Side-chain replacements in a minibinder against a y4mF family regulator

The target is a y4mF family transcriptional regulator from Chitinibacteraceae, or possibly one domain of it. Its binding site is mostly helical and combines charged, small polar and hydrophobic side chains.

Target sequence: MIRKLSPVDEAGKKALAELGNRLRTLRIMRSDTMAQMAQRLQCSLSTYTALEKGVATTQLGLLVNALSILGALDSLSAVAPVPVESLVNNDAMRKRVRKMNPTIPTDKEIDF

Starting minibinder, 87 residues: SPDDEEREERVEALEYIFDDAIERAKHNKDEERVREMLEAIAKEFRGLSEEEVKEVFKRLKREMPEDVEIVEKVEKEFLELLREVRQ

Computed backbone of the complex, before any changes:
Amino acid sequence: MIRKLSPVDEAGKKALAELGNRLRTLRIMRSDTMAQMAQRLQCSLSTYTALEKGVATTQLGLLVNALSILGALDSLSAVAPVPVESLVNNDAMRKRVRKMNPTIPTDKEIDF
Amino acid sequence: SPDDEEREERVEALEYIFDDAIERAKHNKDEERVREMLEAIAKEFRGLSEEEVKEVFKRLKREMPEDVEIVEKVEKEFLELLREVRQ
Repeated sequence: MIRKLSPVDEAGKKALAELGNRLRTLRIMRSDTMAQMAQRLQCSLSTYTALEKGVATTQLGLLVNALSILGALDSLSAVAPVPVESLVNNDAMRKRVRKMNPTIPTDKEIDF
Repeated sequence: SPDDEEREERVEALEYIFDDAIERAKHNKDEERVREMLEAIAKEFRGLSEEEVKEVFKRLKREMPEDVEIVEKVEKEFLELLREVRQ
């Protein structure tokens, strides 16, 4: 039987392992056990262990819920940062600025 | 082989889980949380052989040479729990 293929390369494996280590650190800082985390996440101990070890097939929702329990959900804001220059140069957003320009809305908004 | 790789992954996962219980036993003296972890492992891994347990704890003793006494205490407690779960 062919060994199951990893969905990520070695650099990705390292990044996920480091993420898992940070999750473990946050849990230990709260004095939570792995069993308590698994119970709160409604998953098996094996499934939670895979998250902390950075297994690439871990569901994204499990990661998000674990971050929420650990008080670190806001850290997702730093993932995939969009460069400020790209935001300024995106004219697709100018439609929203024009729509917000009127100081006093006209009766047209009432006329659906 | 694929079977050896799967066995190795299982042993590494168990080593990871037991490491958490042992570190808690070392530093927090929170016997209730240690017991909670060992019970959860025993319930999830009912098919775990005594040979596999000894292999996991052999690795843990190698990684924690200053803590062998605590590691052996946790091993003994876990084997007793494993027998109880199988009853």

In the starting model, binder helix 1 lies against target R24, R27, M34, L45, T49, E52 and K53. Helix 2 meets the target stretch from S31 to A35, as well as target L45 and S46. All structures are predicted, and binding outcomes are computed from their interfaces rather than measured.

Each candidate is made from, and compared with, the best design so far, called the parent. Replacements are always in the binder, and target residues are marked as such.

1. Y16 in helix 1 hydrogen-bonds to target R24 and E52 and also rests against target M34, T49 and K53. What does Y16->N do?

Result: Predicted binding is far weaker, and the model cannot place the binder reliably. Asparagine can form hydrogen bonds, but probably lacks the reach and broad surface of the tyrosine ring.

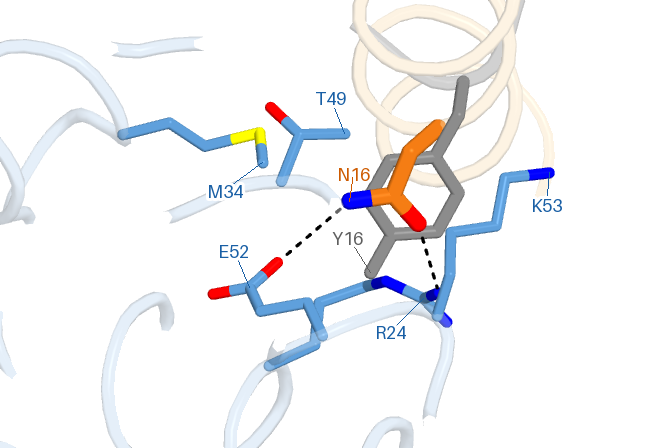
Y16->N near target R24, M34, T49, E52 and K53, with the old side chain gray, the new one orange and target residues blue. Only one of the repeated predictions is pictured each time, with dashes for its possible hydrogen bonds; some don't hold up in repeat predictions, and the text doesn't count them.

2. A13 in helix 1 grazes target T49 and K53, while F45 in a loop grazes target S46. How does a candidate with A13->S and F45->Y fare?

Result: The pair is predicted to improve binding, and this candidate becomes the parent. Each replacement adds a hydroxyl group, yet both residues keep the same faint contacts. These do not explain the gain, and neither replacement can be credited alone.

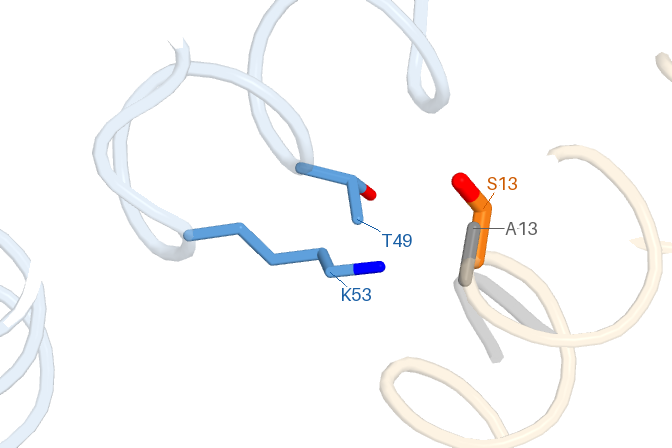
A13->S beside target T49 and K53.

3. A40 in helix 2 lightly touches target A35 and L45, as loop residue Y45 does target S46. What follows from A40->G with Y45->F?

Result: By the model, this candidate is far less likely to bind, with no dependable docked arrangement. Glycine may loosen helix 2, and phenylalanine at 45 was tolerated in the starting design, but the two effects are not separated here.

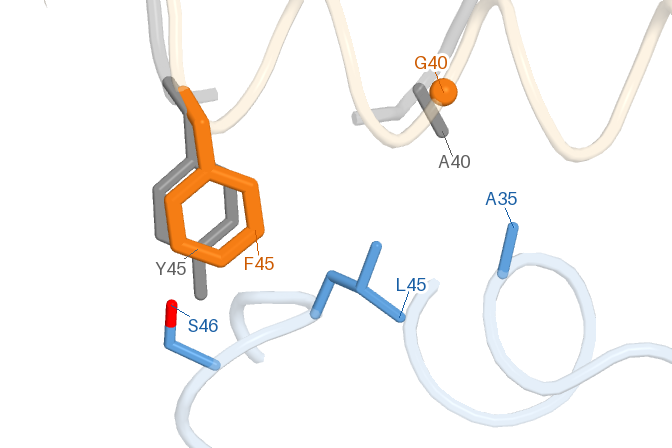
A40->G and Y45->F with target A35, L45 and S46.

4. P2, at the start of helix 1, has no lasting target contact, while M37 in helix 2 lies across target T33, M34 and A35. What happens with P2->R and M37->V?

Result: The replacements are predicted to impair binding. R2 stays off the target, and V37 reaches only target T33. Short, branched valine probably cannot cover the patch that methionine spans, although R2 may also contribute.

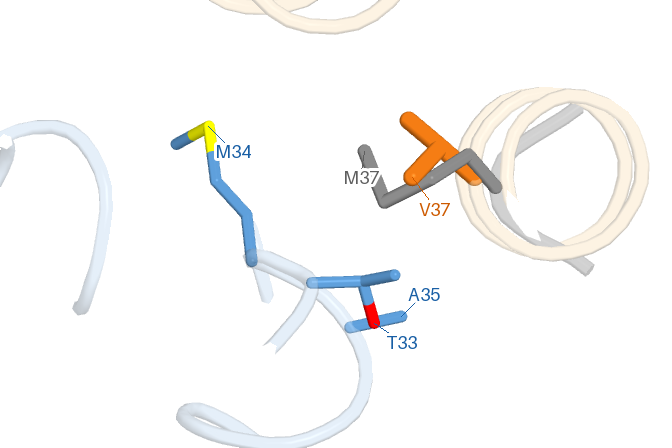
M37->V beside target T33, M34 and A35.

5. I17 in helix 1 sits against target M34, L45 and T49. How does I17->M compare with the parent?

Result: Predicted binding is weaker. M17 keeps those neighbors and adds target S46, but binder M37 loses contact with target M34 and A35. The longer, more flexible side chain may fit this hydrophobic patch less snugly, even though it touches more residues.

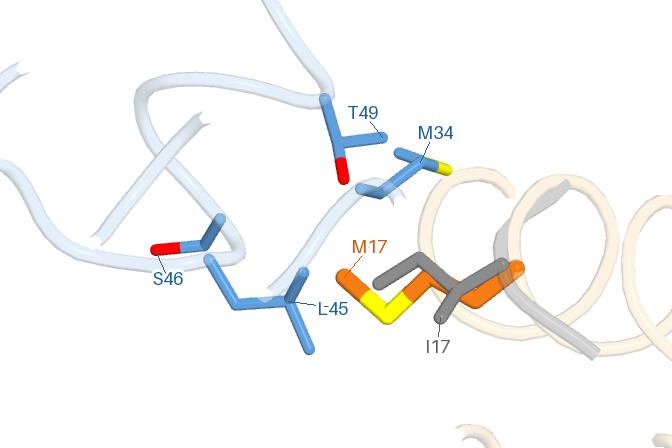
I17->M among target M34, L45, S46 and T49.

6. In helix 2, E36 brushes target Q36. E44 rests on target S44 and L45 and hydrogen-bonds to the backbone of target L45 and S46 and to the side chain of that serine. What do E36->P and E44->K do together?

Result: Binding is predicted to be severely impaired, and no reliable complex emerges. Proline can disrupt a helix, while lysine cannot accept hydrogen bonds as a carboxylate does. Either or both could be responsible.

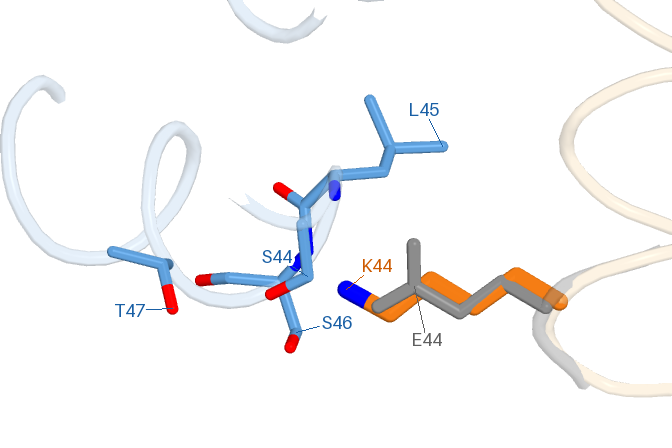
E44->K laid onto the parent's pose, with target S44, L45, S46 and T47.

7. Binder R24 in helix 1 touches target T33, hydrogen-bonds to the backbone of target D32 and lies near the similarly charged target R27. What is the effect of R24->E?

Result: Predicted binding is about the same, and the parent is kept. E24 makes no persistent target contact. Binder R33 also loses target T33, and binder M37 loses target M34 and A35. Relief from charge repulsion may be offset by these losses.

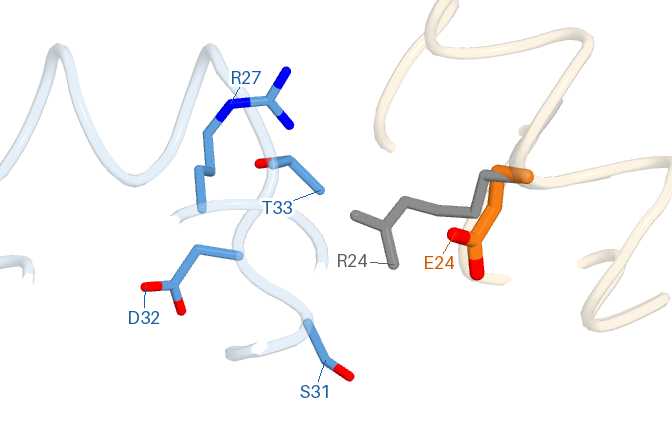
Binder R24->E near target R27, S31, D32 and T33.

8. I41 in helix 2 makes only glancing contact with target L45. How does I41->F fare?

Result: The candidate is much less likely to bind, by the model, and its position on the target is uncertain. A rigid aromatic ring may need more room than is available, crowding either the interface or the binder's own helices.

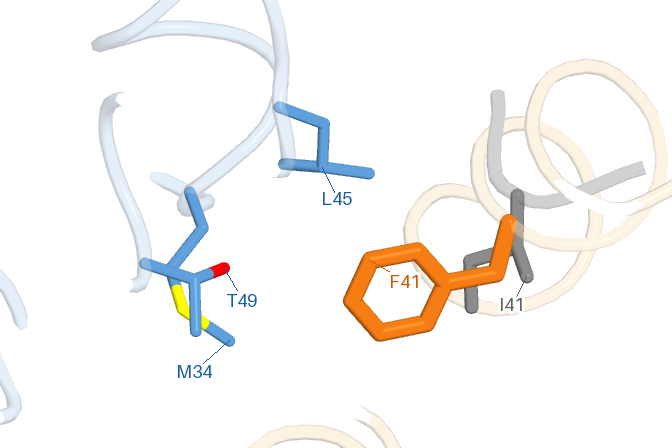
I41->F with target M34, L45 and T49.

9. E44 in helix 2 lies against target S44 and L45 and hydrogen-bonds to target L45 and S46. What does E44->L do?

Result: Predicted binding is far weaker, with no trustworthy placement of the binder. This single replacement points to the carboxylate. Target L45 and S46 begin a helix, where exposed backbone NH groups typically welcome a negatively charged acceptor, and leucine offers none.

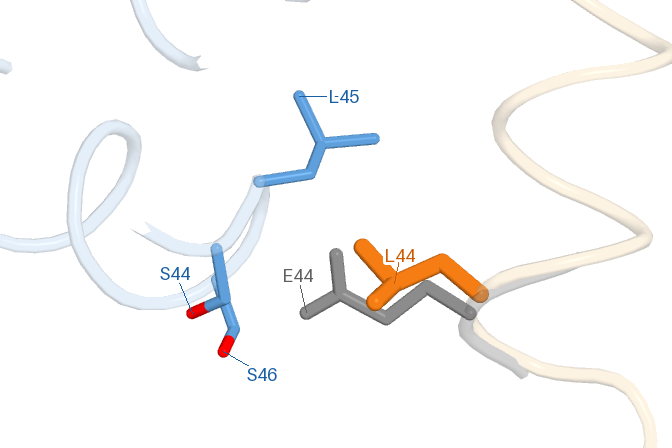
E44->L laid onto the parent's pose, with target S44, L45 and S46.

10. In the parent, R33 of helix 2 leans on target S31 and T33. What comes of R33->K?

Result: Predicted binding is stronger, so K33 joins S13 and Y45 in the new parent. Lysine still touches target T33 and hydrogen-bonds to the backbone of target S31, while binder E36 gains a hydrogen bond to target T33. The slimmer positive side chain may let both residues settle against this loop.

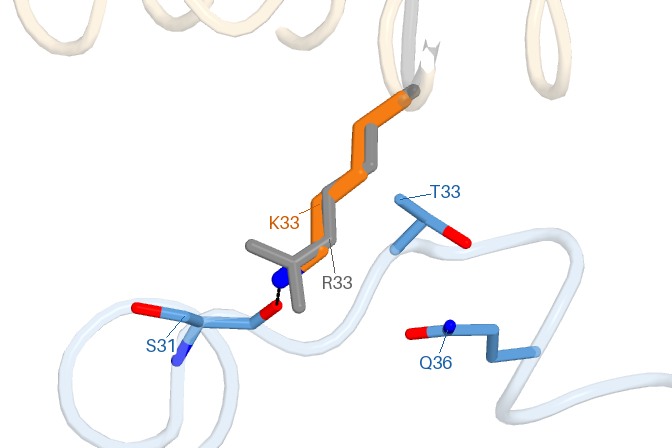
R33->K near target S31, T33 and Q36.

11. Neither K29 in a loop nor V34 in helix 2 consistently touches the target. What happens with K29->I and V34->I?

Result: By the model, the candidate is less likely to bind. Neither isoleucine engages the target, but the hydrogen bond from binder E36 to target T33 disappears. This suggests an indirect effect, which this candidate cannot assign to either replacement.

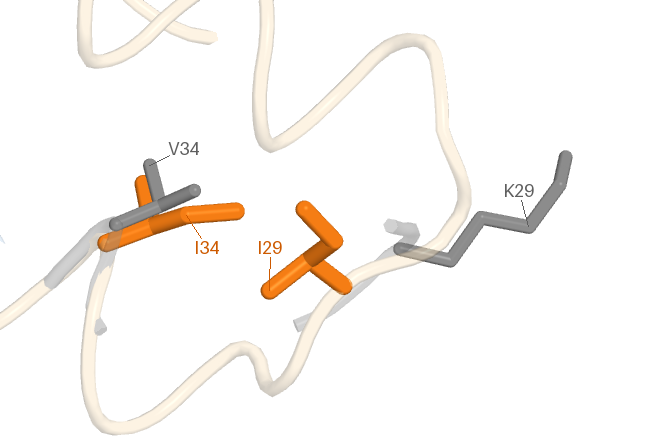
K29->I and V34->I, with no target residue close enough to be drawn.

12. What does K29->I do alone, at a loop position with no lasting target contact?

Result: It is predicted to impair binding. I29 remains off the target, and binder E36 again loses its bond to target T33, so V34->I is not needed for that loss. A branched hydrophobic residue may alter the loop and the way helix 2 is presented.

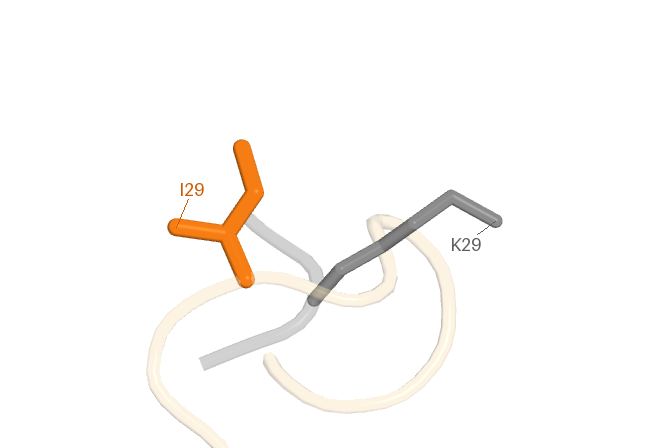
K29->I, with no target residue near enough to be drawn.

13. D20 in helix 1 forms salt bridges with target R24 and R27 and touches target M34. How does D20->L compare with the parent?

Result: The model finds binding far less likely and settles on no convincing complex. Leucine is roughly similar in shape but uncharged, so it probably leaves the two target arginines without their shared partner.

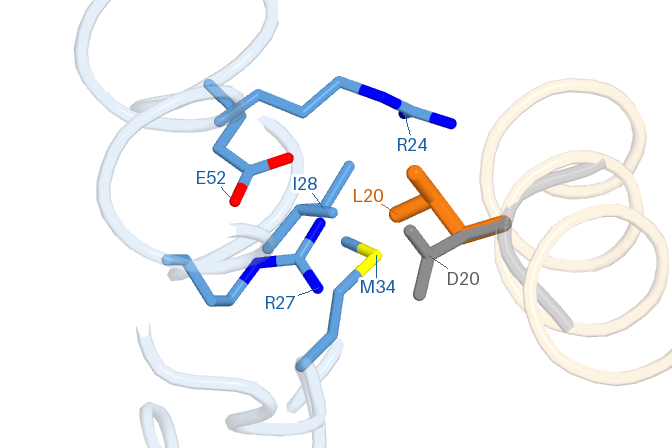
D20->L laid onto the parent's pose, with target R24, R27, I28, M34 and E52.

14. Binder R24 in helix 1 still sits near target R27, touching target T33 and bonding to the backbone of target D32. What follows from R24->M?

Result: This replacement is predicted to improve binding and is carried into the new parent. M24 keeps the contact with target T33, though the backbone bond is gone and binder Y16 no longer touches or bonds to target R24. Methionine plausibly removes the repulsion while preserving packing that glutamate gave up.

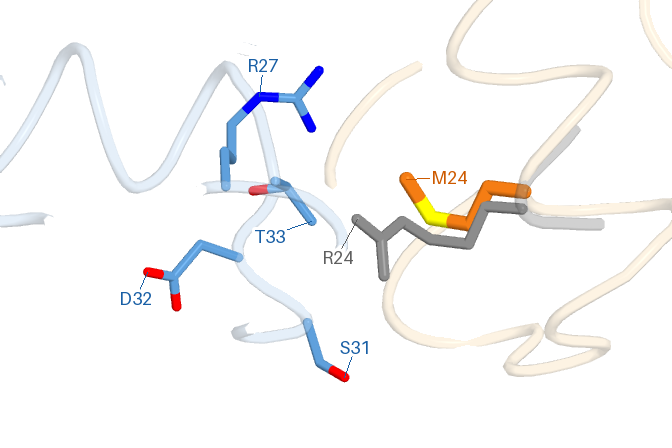
Binder R24->M near target R27, S31, D32 and T33.

15. E15 in helix 1 has no regular partner on the target. What is the effect of E15->V?

Result: Predicted binding is essentially unchanged, and the parent keeps E15. V15 does not engage the target either, which may be why such a different side chain is tolerated.

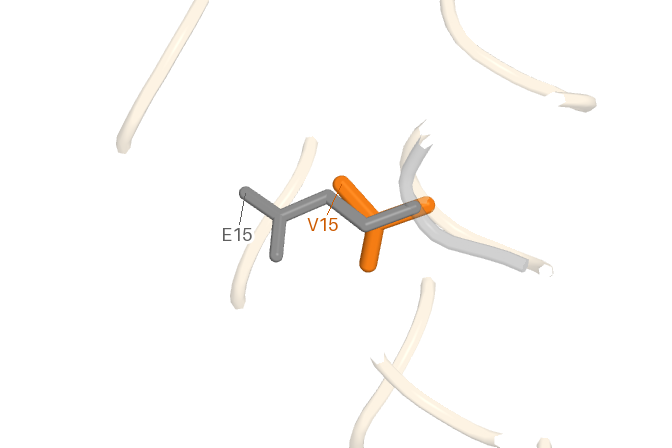
E15->V, with no target residue close enough to be drawn.

16. N28 in helix 1 makes no persistent target contact, while M37 in helix 2 covers target T33, M34 and A35. How do N28->G and M37->N fare together?

Result: Predicted binding weakens. G28 stays off the target and N37 touches only target T33, although binder I41 now rests against target L45. The lost coverage resembles that with valine and suggests a need for methionine's length, but neither candidate changes position 37 alone.

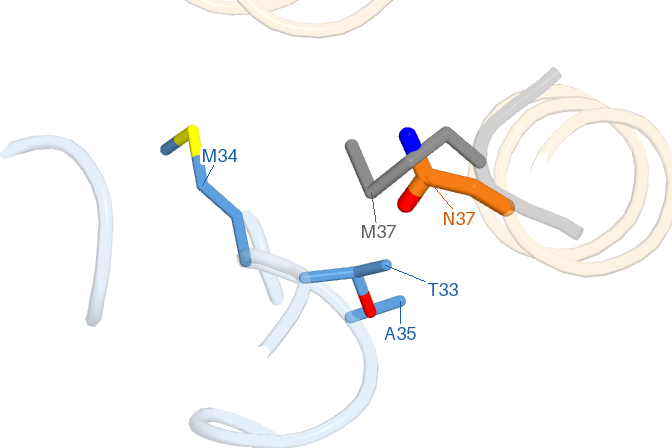
M37->N beside target T33, M34 and A35.

17. In helix 1, R7 has no lasting target contact, and I17 meets target M34, L45 and T49. What do R7->M and I17->M do?

Result: This candidate is less likely to bind, by the model. M7 stays off the target, and M17 trades target M34 for target S46. Binder Y16 regains its contact and bond with target R24, and binder E36 touches target Q36, without making up the difference. M17 is the likelier cause, since it also weakens predicted binding alone.

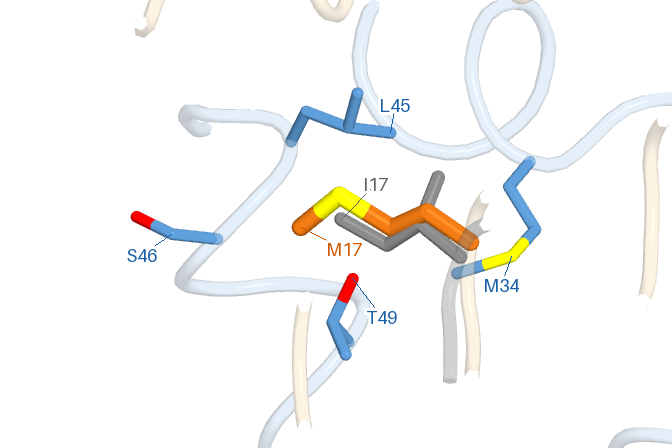
I17->M with target M34, L45, S46 and T49.

18. In the parent, Y16 of helix 1 lies against target M34, T49, E52 and K53 and hydrogen-bonds to target E52. What happens with Y16->E?

Result: The replacement is predicted to impair binding greatly. E16 touches only target K53. As with asparagine, losing the ring probably removes important packing, and the new negative charge may also be repelled by target E52.

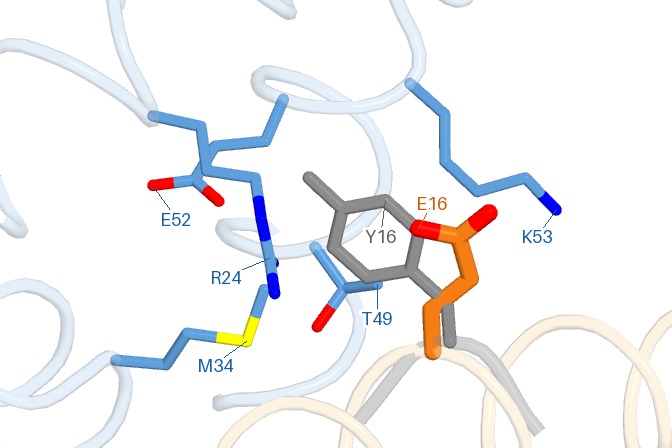
Y16->E near target R24, M34, T49, E52 and K53.

The best design overall is candidate 14, which carries A13->S, R24->M, R33->K and F45->Y. Its predicted binding is far stronger than that of the starting design, and its interface is modelled with confidence.

Final sequence: SPDDEEREERVESLEYIFDDAIEMAKHNKDEEKVREMLEAIAKEYRGLSEEEVKEVFKRLKREMPEDVEIVEKVEKEFLELLREVRQ

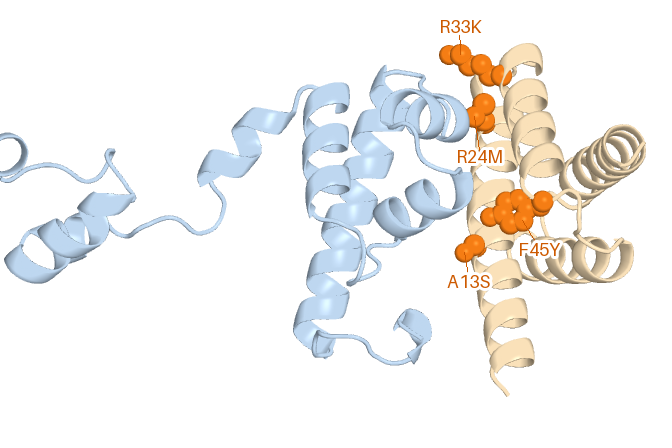
The whole final complex, with the target pale blue, the binder pale orange and side chains that differ from the start as orange spheres.

The predictions favor three anchors on the binder. Tyrosine at 16 covers target M34, T49, E52 and K53 and bonds to target E52. Aspartate at 20 pairs with target R24 and R27. Glutamate at 44 accepts hydrogen bonds where a target helix begins, at L45 and S46. Every candidate that changes one of these has far weaker predicted binding.

Around the anchors, the predictions favor isoleucine over methionine at 17, against target M34, L45 and T49. Near target T33 they favor uncharged methionine at 24, lysine at 33 reaching the backbone of target S31, and probably a long hydrophobic side chain at 37 and a hydrogen-bonding glutamate at 36. S13 and Y45 are supported only as a pair.

The predictions argue against phenylalanine at 41 and isoleucine at loop position 29, even though the original residues make little or no target contact. Glycine or proline within helix 2 is also best avoided, although that evidence comes only from candidates with a second replacement.